The binder covered a surface of Archease from Caligidae where an acidic, tyrosine-bearing helical face ran alongside neighbouring strands and loops. The starting design was a 69-residue minibinder with three helices.

Target sequence: MEQVHATQESDPDRSTVGYEYLDHTADVQIHSWASTLREAIEQSALGLFNYMTDLQKVESKSILVLKADGHDLESLLYNFLDECLYHFHAEEYFVASEIEIIDFDRRPKETESLSITARLIGETFDLSKHTPGTEIKAITYSAMQIHENDSFSQIFVIVDI

Starting binder sequence: RGLLTPEERAEFRRFHEEVRAMMEQVHRLAMESGEKSPEYISEIERKYRRSEAYRLYRRLKERAGLIDI

The two are predicted to dock like this:
Amino acid sequence: MEQVHATQESDPDRSTVGYEYLDHTADVQIHSWASTLREAIEQSALGLFNYMTDLQKVESKSILVLKADGHDLESLLYNFLDECLYHFHAEEYFVASEIEIIDFDRRPKETESLSITARLIGETFDLSKHTPGTEIKAITYSAMQIHENDSFSQIFVIVDI
Amino acid sequence: RGLLTPEERAEFRRFHEEVRAMMEQVHRLAMESGEKSPEYISEIERKYRRSEAYRLYRRLKERAGLIDI
């Protein structure tokens, strides 16, 4: 069984689920993948948090339920990651080490948007406990790619640092 | 310490929502024009990041101590 969080110094034996960071001038590109798009989105959000702090030091003390919607998959992804970022920046400085999308509505009724409801599991960021990484300032649509196949999905998102 | 007051949280949320709406509009315009290339989208986002609205948003985040976690 295989569960891997990949980085720029990634393992040559890349797992079937994970994320990594790619160089992109003054920004960073988060590359995430999994067997399903739902799981790839979860990995994308984990990559977001892991860039800002070492997730190995994050305990599963609290649950935050987030909701996001969008008119297409790209805007849904942007809005979801941005909501994660907002709660890290502004609310209780929430950092998640586990993320579970519990509802992924890709076929809304004609007048409704696509939506995600996710459980973020973690705790408030605390400088006395957690290792500060690099702040992510914004999610961008720049070079955003969502690739979905029957058994493999990938996401590329550039974030402003 | 960096924690926001209730007033600062409300203001930060409002600007955050404005940025999100602006970026969605940029995305919609790119989709409508057929200009989906990474270079085209990056150009539009660069123009936005130079805007007055974005600069105000950045200053608020810096004042609240949210930039260098």

All structures and outcomes described here came from model predictions, and none was measured in an experiment.

At the start, binder helix 1 lay along the target from His71 to Ala90, helix 2 met the stretch from Thr140 to Ala143, and helix 3 and the tail reached Lys137, Glu135 and His89. Each step was built on, and compared with, the best design so far, called the reference.

Carrying Arg13Thr/Arg49Lys, the binder was predicted to interact more weakly than the reference, here the starting design. Arg13, in helix 1, had formed a salt bridge with target Glu83 and lain against Tyr86, while Arg49, in helix 2, had only grazed target Thr140 and Asp160. The variant could not be placed reliably. A short threonine probably lacked the reach of arginine, though either substitution could have been responsible.

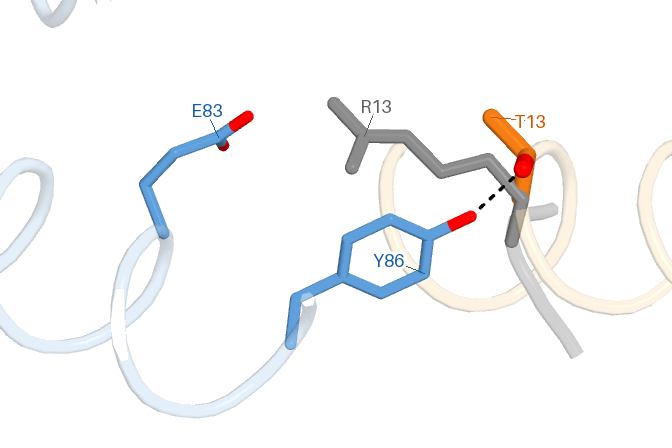
Arg13Thr beside target Glu83 and Tyr86, with the old side chain gray, the new one orange and the target's residues blue. Dashes in these pictures mark polar contacts in a single prediction; only those that persist from model to model count as bonds in the text.

If Leu4Asn/Arg20Ala was made, binding was expected to be poorer. Leu4, in the N-terminal loop, had hardly reached target Tyr93, whereas Arg20, in helix 1, had rested on target Asn79 and formed salt bridges with Asp82 and Glu83. No dependable pose emerged. Removing a positive charge from this acidic patch seemed the likelier cause, since alanine could replace neither the charge nor the bulk.

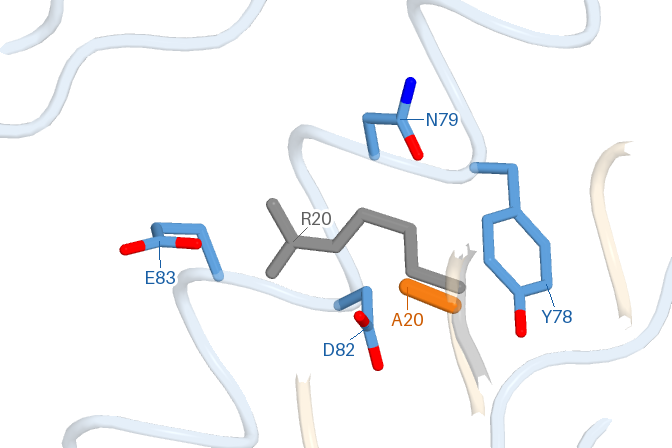
Arg20Ala with target Tyr78, Asn79, Asp82 and Glu83.

Modelling placed His27Phe/Pro38Arg below the reference. His27, in helix 1, had hydrogen-bonded to target Asp72 while lying against Glu74 and Tyr141, and Pro38, in helix 2, had touched target Ala143. The variant's position was uncertain. Phenylalanine offered a ring without hydrogen-bonding groups, and arginine put a long, charged chain in place of a compact one; either might have hurt.

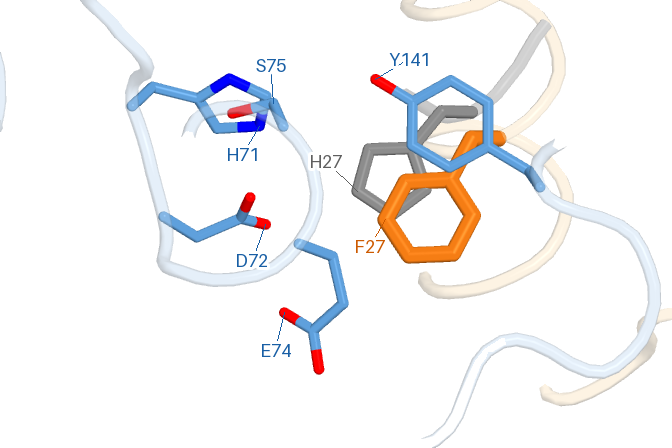
His27Phe among target His71, Asp72, Glu74, Ser75 and Tyr141.

With Glu45Lys/Arg58Lys, the computed interaction was weaker than that of the reference. Glu45, in helix 2, had lain along target Thr140 to Ser142 and hydrogen-bonded to the backbone of Tyr141 and Ser142. Arg58, in helix 3, had sat against target Lys137, a like-charge pairing that lysine would preserve. No reliable pose was found, plausibly because Lys45 could not accept hydrogen bonds from backbone amides.

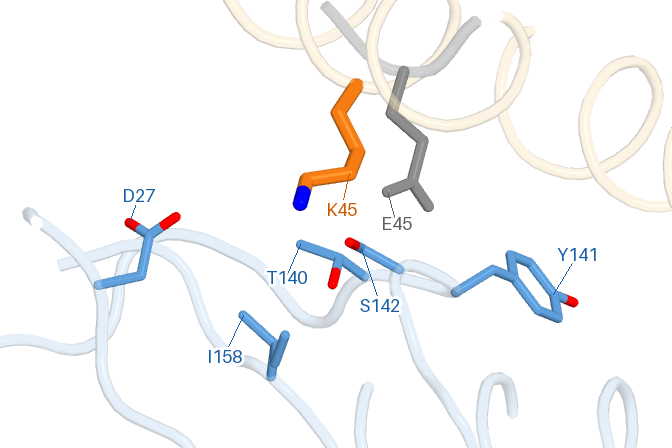
Glu45Lys near target Thr140, Tyr141 and Ser142, with the variant laid onto the earlier design's pose.

Poorer binding was predicted if Glu45Leu/Leu66Ile was made. Leu66, in the tail, had rested on target His89, and isoleucine kept its size and hydrophobicity. Leucine at position 45, however, could make none of the glutamate's hydrogen bonds. The complex was again poorly defined. Two setbacks involving different replacements pointed to a need for an acceptor at 45, though neither tested it alone.

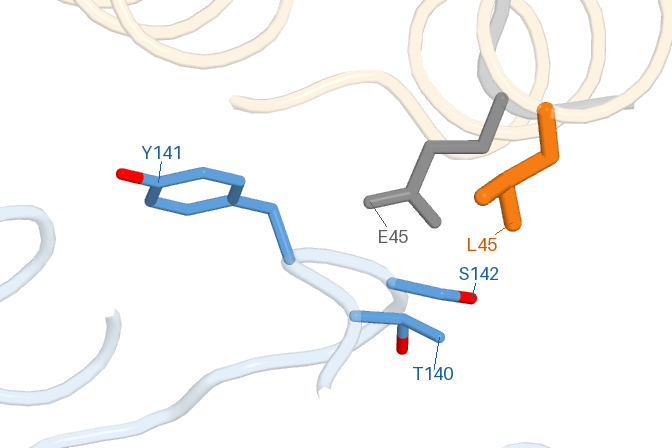
Glu45Leu beside target Thr140, Tyr141 and Ser142, with the variant overlaid on the earlier design's pose.

The model put Leu66Gln/Ile67Phe about level with the reference, which was retained. In the tail, Gln66 lay against target Phe88 and Tyr93 instead of His89. Ile67 had only brushed target Glu135 and Lys137, but Phe67 settled against Met52, Phe88, Pro132, Thr134 and Glu135. Binder Arg1 also reached target Tyr93. The contacts did not explain why this broader packing brought no predicted benefit.

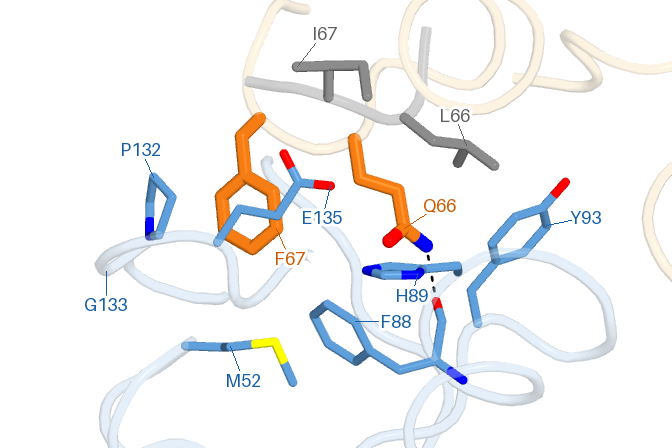
Leu66Gln/Ile67Phe near target Met52, Phe88, His89, Tyr93, Pro132 and Glu135, with the old binder laid onto the new pose.

Carrying Ile41Leu/Ile67Thr, the binder had a weaker predicted interaction than the reference. Ile41, in helix 2, had leaned on target Tyr141, while Ile67 had been only loosely engaged. The variant had no trustworthy placement. Leucine's different branching might have fitted the tyrosine less well, or threonine might have made the tail too polar.

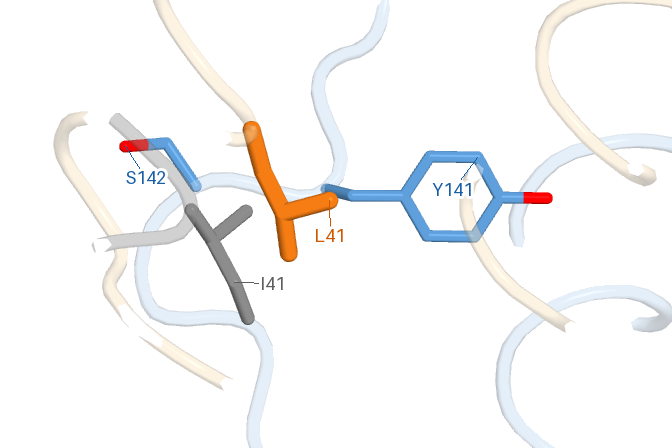
Ile41Leu next to target Tyr141 and Ser142.

If Lys61Ile/Gly65Ser was made, binding was expected to be better, and this variant became the reference. Lys61, in helix 3, had hydrogen-bonded to the backbone of target Lys137; Ile61 instead nestled against His89, Glu135 and Lys137. In the tail, Ser65 gained a hydrogen bond to target Glu135 where glycine had made no lasting contact. Added packing, the hydroxyl and removal of a positive charge near Lys137 could all have helped. Elsewhere, binder Arg13 traded its salt bridge with target Glu83 for one with Glu91 and hydrogen-bonded to Tyr86, while binder Glu45 added a hydrogen bond to target Ser142.

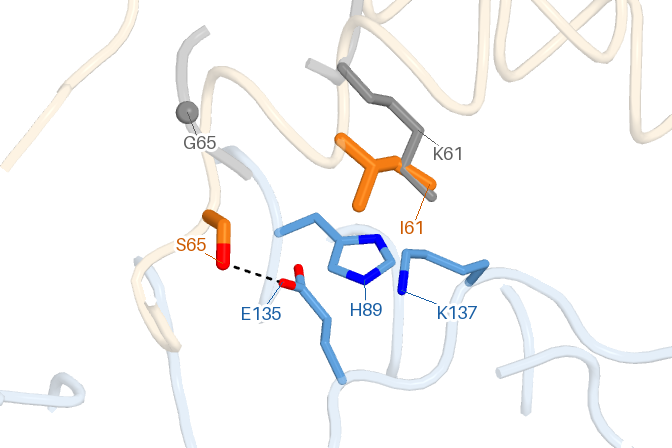
Lys61Ile/Gly65Ser with target His89, Glu135 and Lys137.

Prediction ranked Glu35Asp/Ala64Asn above the reference, and both substitutions were carried forward. Position 35, in the loop between helices 1 and 2, had no persistent target contact before or after. Ala64, in helix 3, had skimmed target His89, and Asn64 lost even that. Binder Leu4 gained packing on target Ala90 and a backbone hydrogen bond to Tyr93, while binder Tyr57 lost its hydrogen bond to the target's Lys137 backbone. Any benefit was presumably indirect.

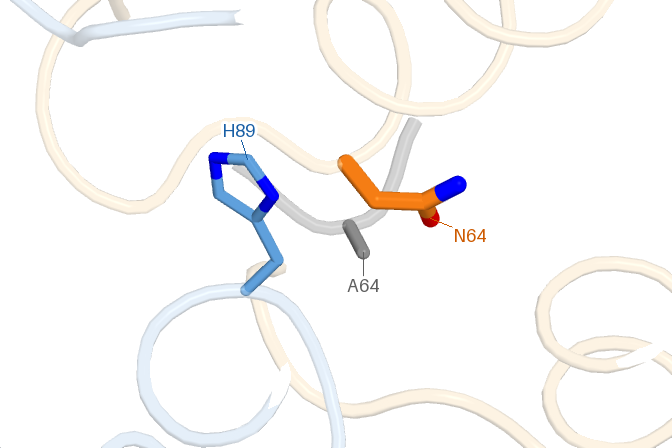
Ala64Asn near target His89.

With Leu66Ile/Asp68Asn, the modelled interaction roughly matched that of the reference, which stayed in place. Leu66 by now lay on target Tyr93 and Phe125, and Ile66 added Phe88. Further along the tail, Asn68 removed a like-charge approach to target Glu135 but scarcely touched it. Binder Gly2 gained a backbone hydrogen bond to target Tyr93, and binder Ile67 left target Gly133. Relieving the apparent repulsion gave no evident advantage in this pairing.

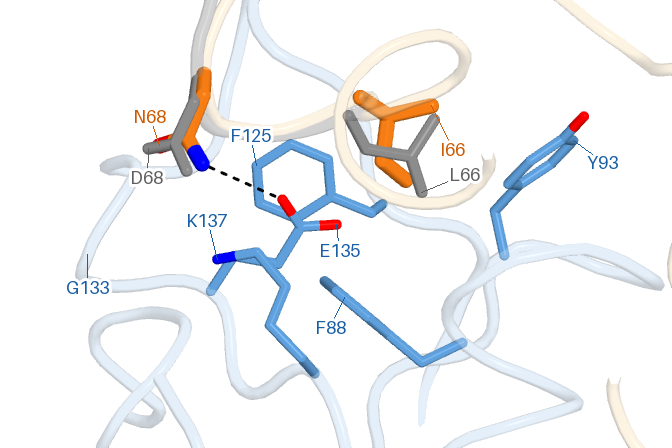
Leu66Ile/Asp68Asn with target Phe88, Tyr93, Phe125, Gly133, Glu135 and Lys137.

Better binding was predicted if Arg13Lys/Glu24Asp was made, so this helix 1 variant became the reference. Lys13 stayed against target Tyr86 but gave up the arginine's hydrogen bond to it and the salt bridge with Glu91. Glu24 had drifted to the edge of target His71, and the shorter Asp24 restored a hydrogen bond there, a plausible source of the gain. Taken with the threonine variant, this suggested that length mattered more at position 13 than a salt bridge.

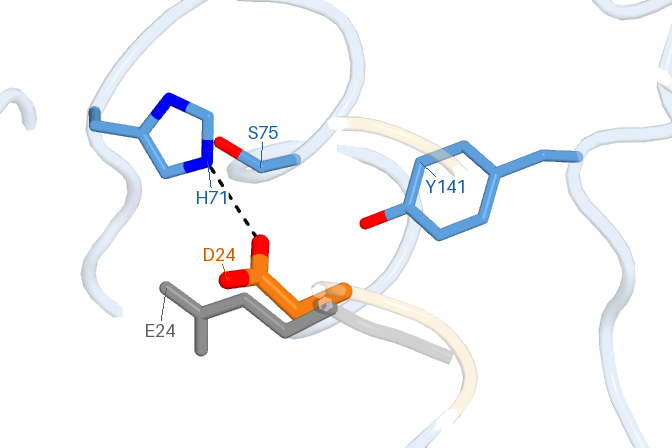
Glu24Asp with target His71, Ser75 and Tyr141.

Gly2Ser/Ser42Ala was computed to be about level with the reference and was not adopted. Near the N-terminus, Ser2 lost the backbone hydrogen bond that glycine had made to target Tyr93. In helix 2, Ser42 had by then only glancing contact with target Ser142 and Ala143, and Ala42 just grazed Ser142. Both positions appeared peripheral.

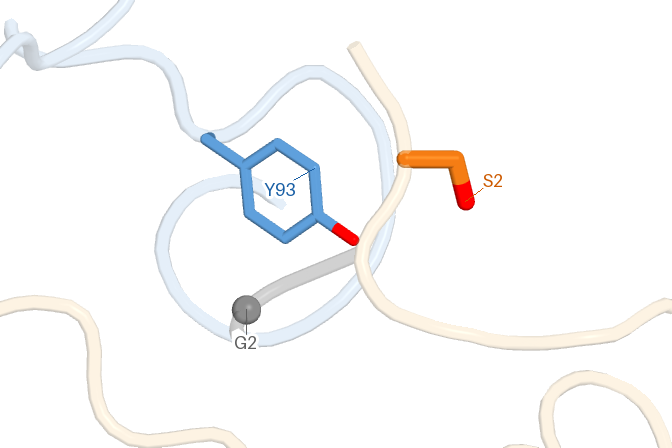
Gly2Ser beside target Tyr93, with the old binder laid onto the new pose.

Carrying His16Met/His27Ile, the binder was predicted to interact far more weakly than the reference. In helix 1, His16 had hydrogen-bonded to target Asp82 and lain against Tyr86, and His27 had done likewise with Asp72 and Tyr141. No credible pose remained. Each histidine had paired a polar bond with ring packing, which neither hydrophobic replacement could reproduce. This agreed with the earlier His27Phe variant, although the blame could not be divided between the histidines.

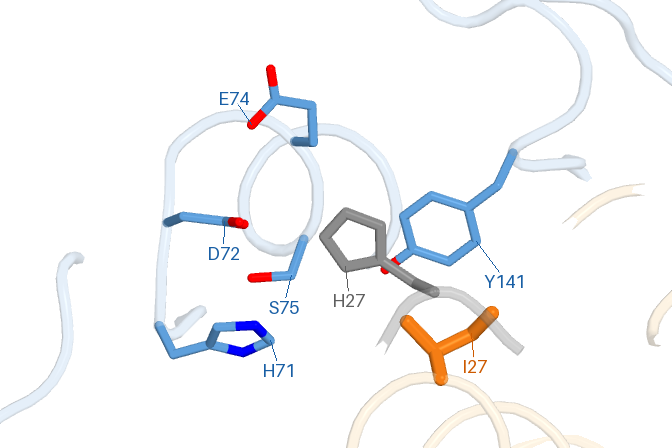
His27Ile among target His71, Asp72, Glu74, Ser75 and Tyr141.

If Met23Tyr/Ile41Tyr was made, binding was expected to be poorer. Tyr23, in helix 1, kept the methionine's contacts with target Tyr78 and Tyr141 and added Thr140, while Tyr41 kept Tyr141 and added Ser142. Binder Arg20 reached target Tyr78, and binder Tyr57 regained its bond to the Lys137 backbone. However, binder Leu4 lost its hydrogen bond to target Tyr93, and binder Leu66 left Phe88, which it had reached in the reference. Two bulky rings around Tyr141 may have shifted the binder at the expense of its ends.

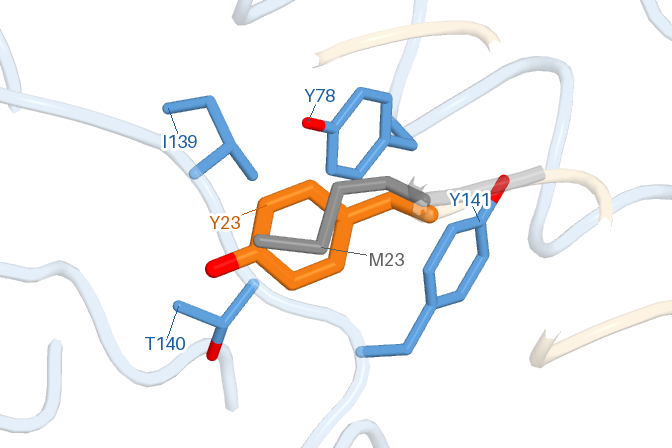
Met23Tyr with target Tyr78, Ile139, Thr140 and Tyr141.

Modelling set Ile41Val/Leu66Ile roughly level with the reference, which was kept. Val41 still rested on target Tyr141. Ile66 held target Tyr93 and Phe125 but lost Phe88, and binder Asp68 gained a salt bridge with target Lys137. Beside the leucine and tyrosine variants, this hinted that position 41 suited a compact, beta-branched side chain.

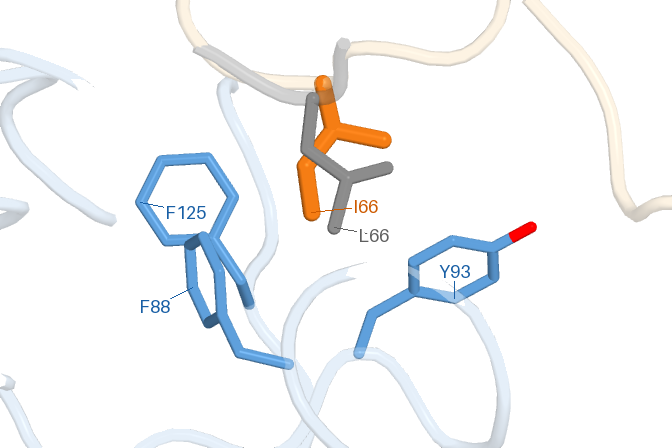
Leu66Ile against target Phe88, Tyr93 and Phe125.

With Arg49Ile/Leu66Ile, the predicted interaction was weaker than that of the reference. Binder Arg49 had come to form salt bridges with target Asp27 and Asp160, whereas Ile49 made no sustained contact. Ile66 again lost target Phe88. Also lost were binder Leu4's hydrogen bond to target Tyr93, Arg20's packing on target Glu83 and Ile61's on target Glu135. Because Leu66Ile had been tolerated in the preceding step, removal of the arginine was the likelier cause.

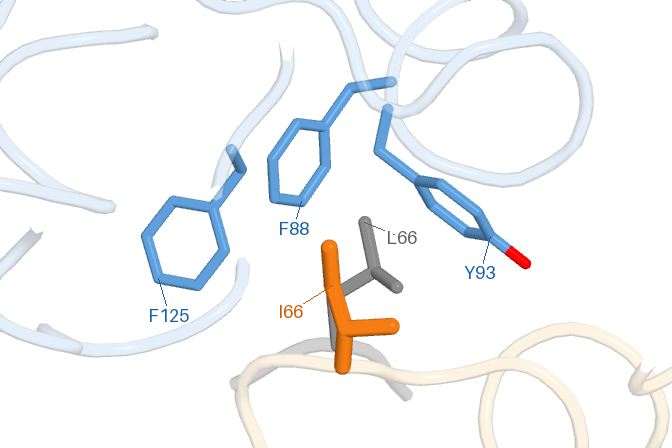
Leu66Ile with target Phe88, Tyr93 and Phe125.

The best design overall carried Arg13Lys/Glu24Asp/Glu35Asp/Lys61Ile/Ala64Asn/Gly65Ser. It was predicted to bind far better than the start, with a confidently modelled interface.

Final binder sequence: RGLLTPEERAEFKRFHEEVRAMMDQVHRLAMESGDKSPEYISEIERKYRRSEAYRLYRRLIERNSLIDI

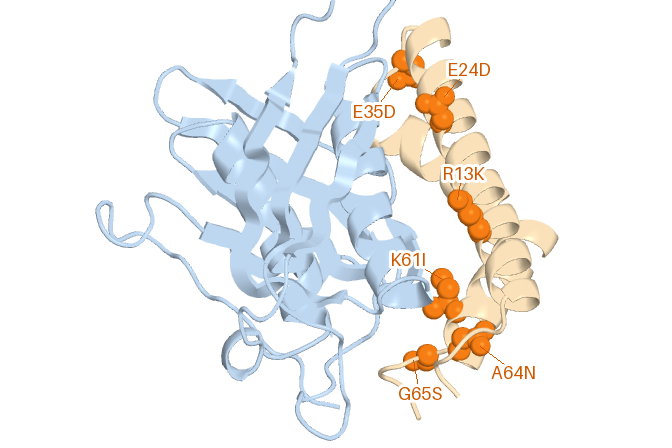
The whole final complex, with the target pale blue, the binder pale orange and the side chains that differ from the start as orange spheres.

Since substitutions came in pairs, the lessons for single positions remained inferences. The predictions favored a binder that answered the target's acidic groups: histidines at 16 and 27 for Asp82 and Asp72, Arg20 for Asp82 and Glu83, and Arg49 for Asp27 and Asp160. They also favored Glu45 as an acceptor for the target's Tyr141 and Ser142 backbone, Asp24 for target His71 and Ser65 for target Glu135.

For packing, they favored a long side chain at binder position 13 against target Tyr86, methionine at 23 and isoleucine or valine at 41 against target Tyr141, and isoleucine at 61 beside target His89 and Lys137. The tail, with Leu66 and Ile67 around target Phe88 and Phe125, tolerated several changes, as did binder positions 2 and 42. The changes to avoid, on these predictions, were nonpolar replacements for the histidines or for Arg20 and Arg49, loss of the carboxylate at 45, and crowding target Tyr141 with large rings.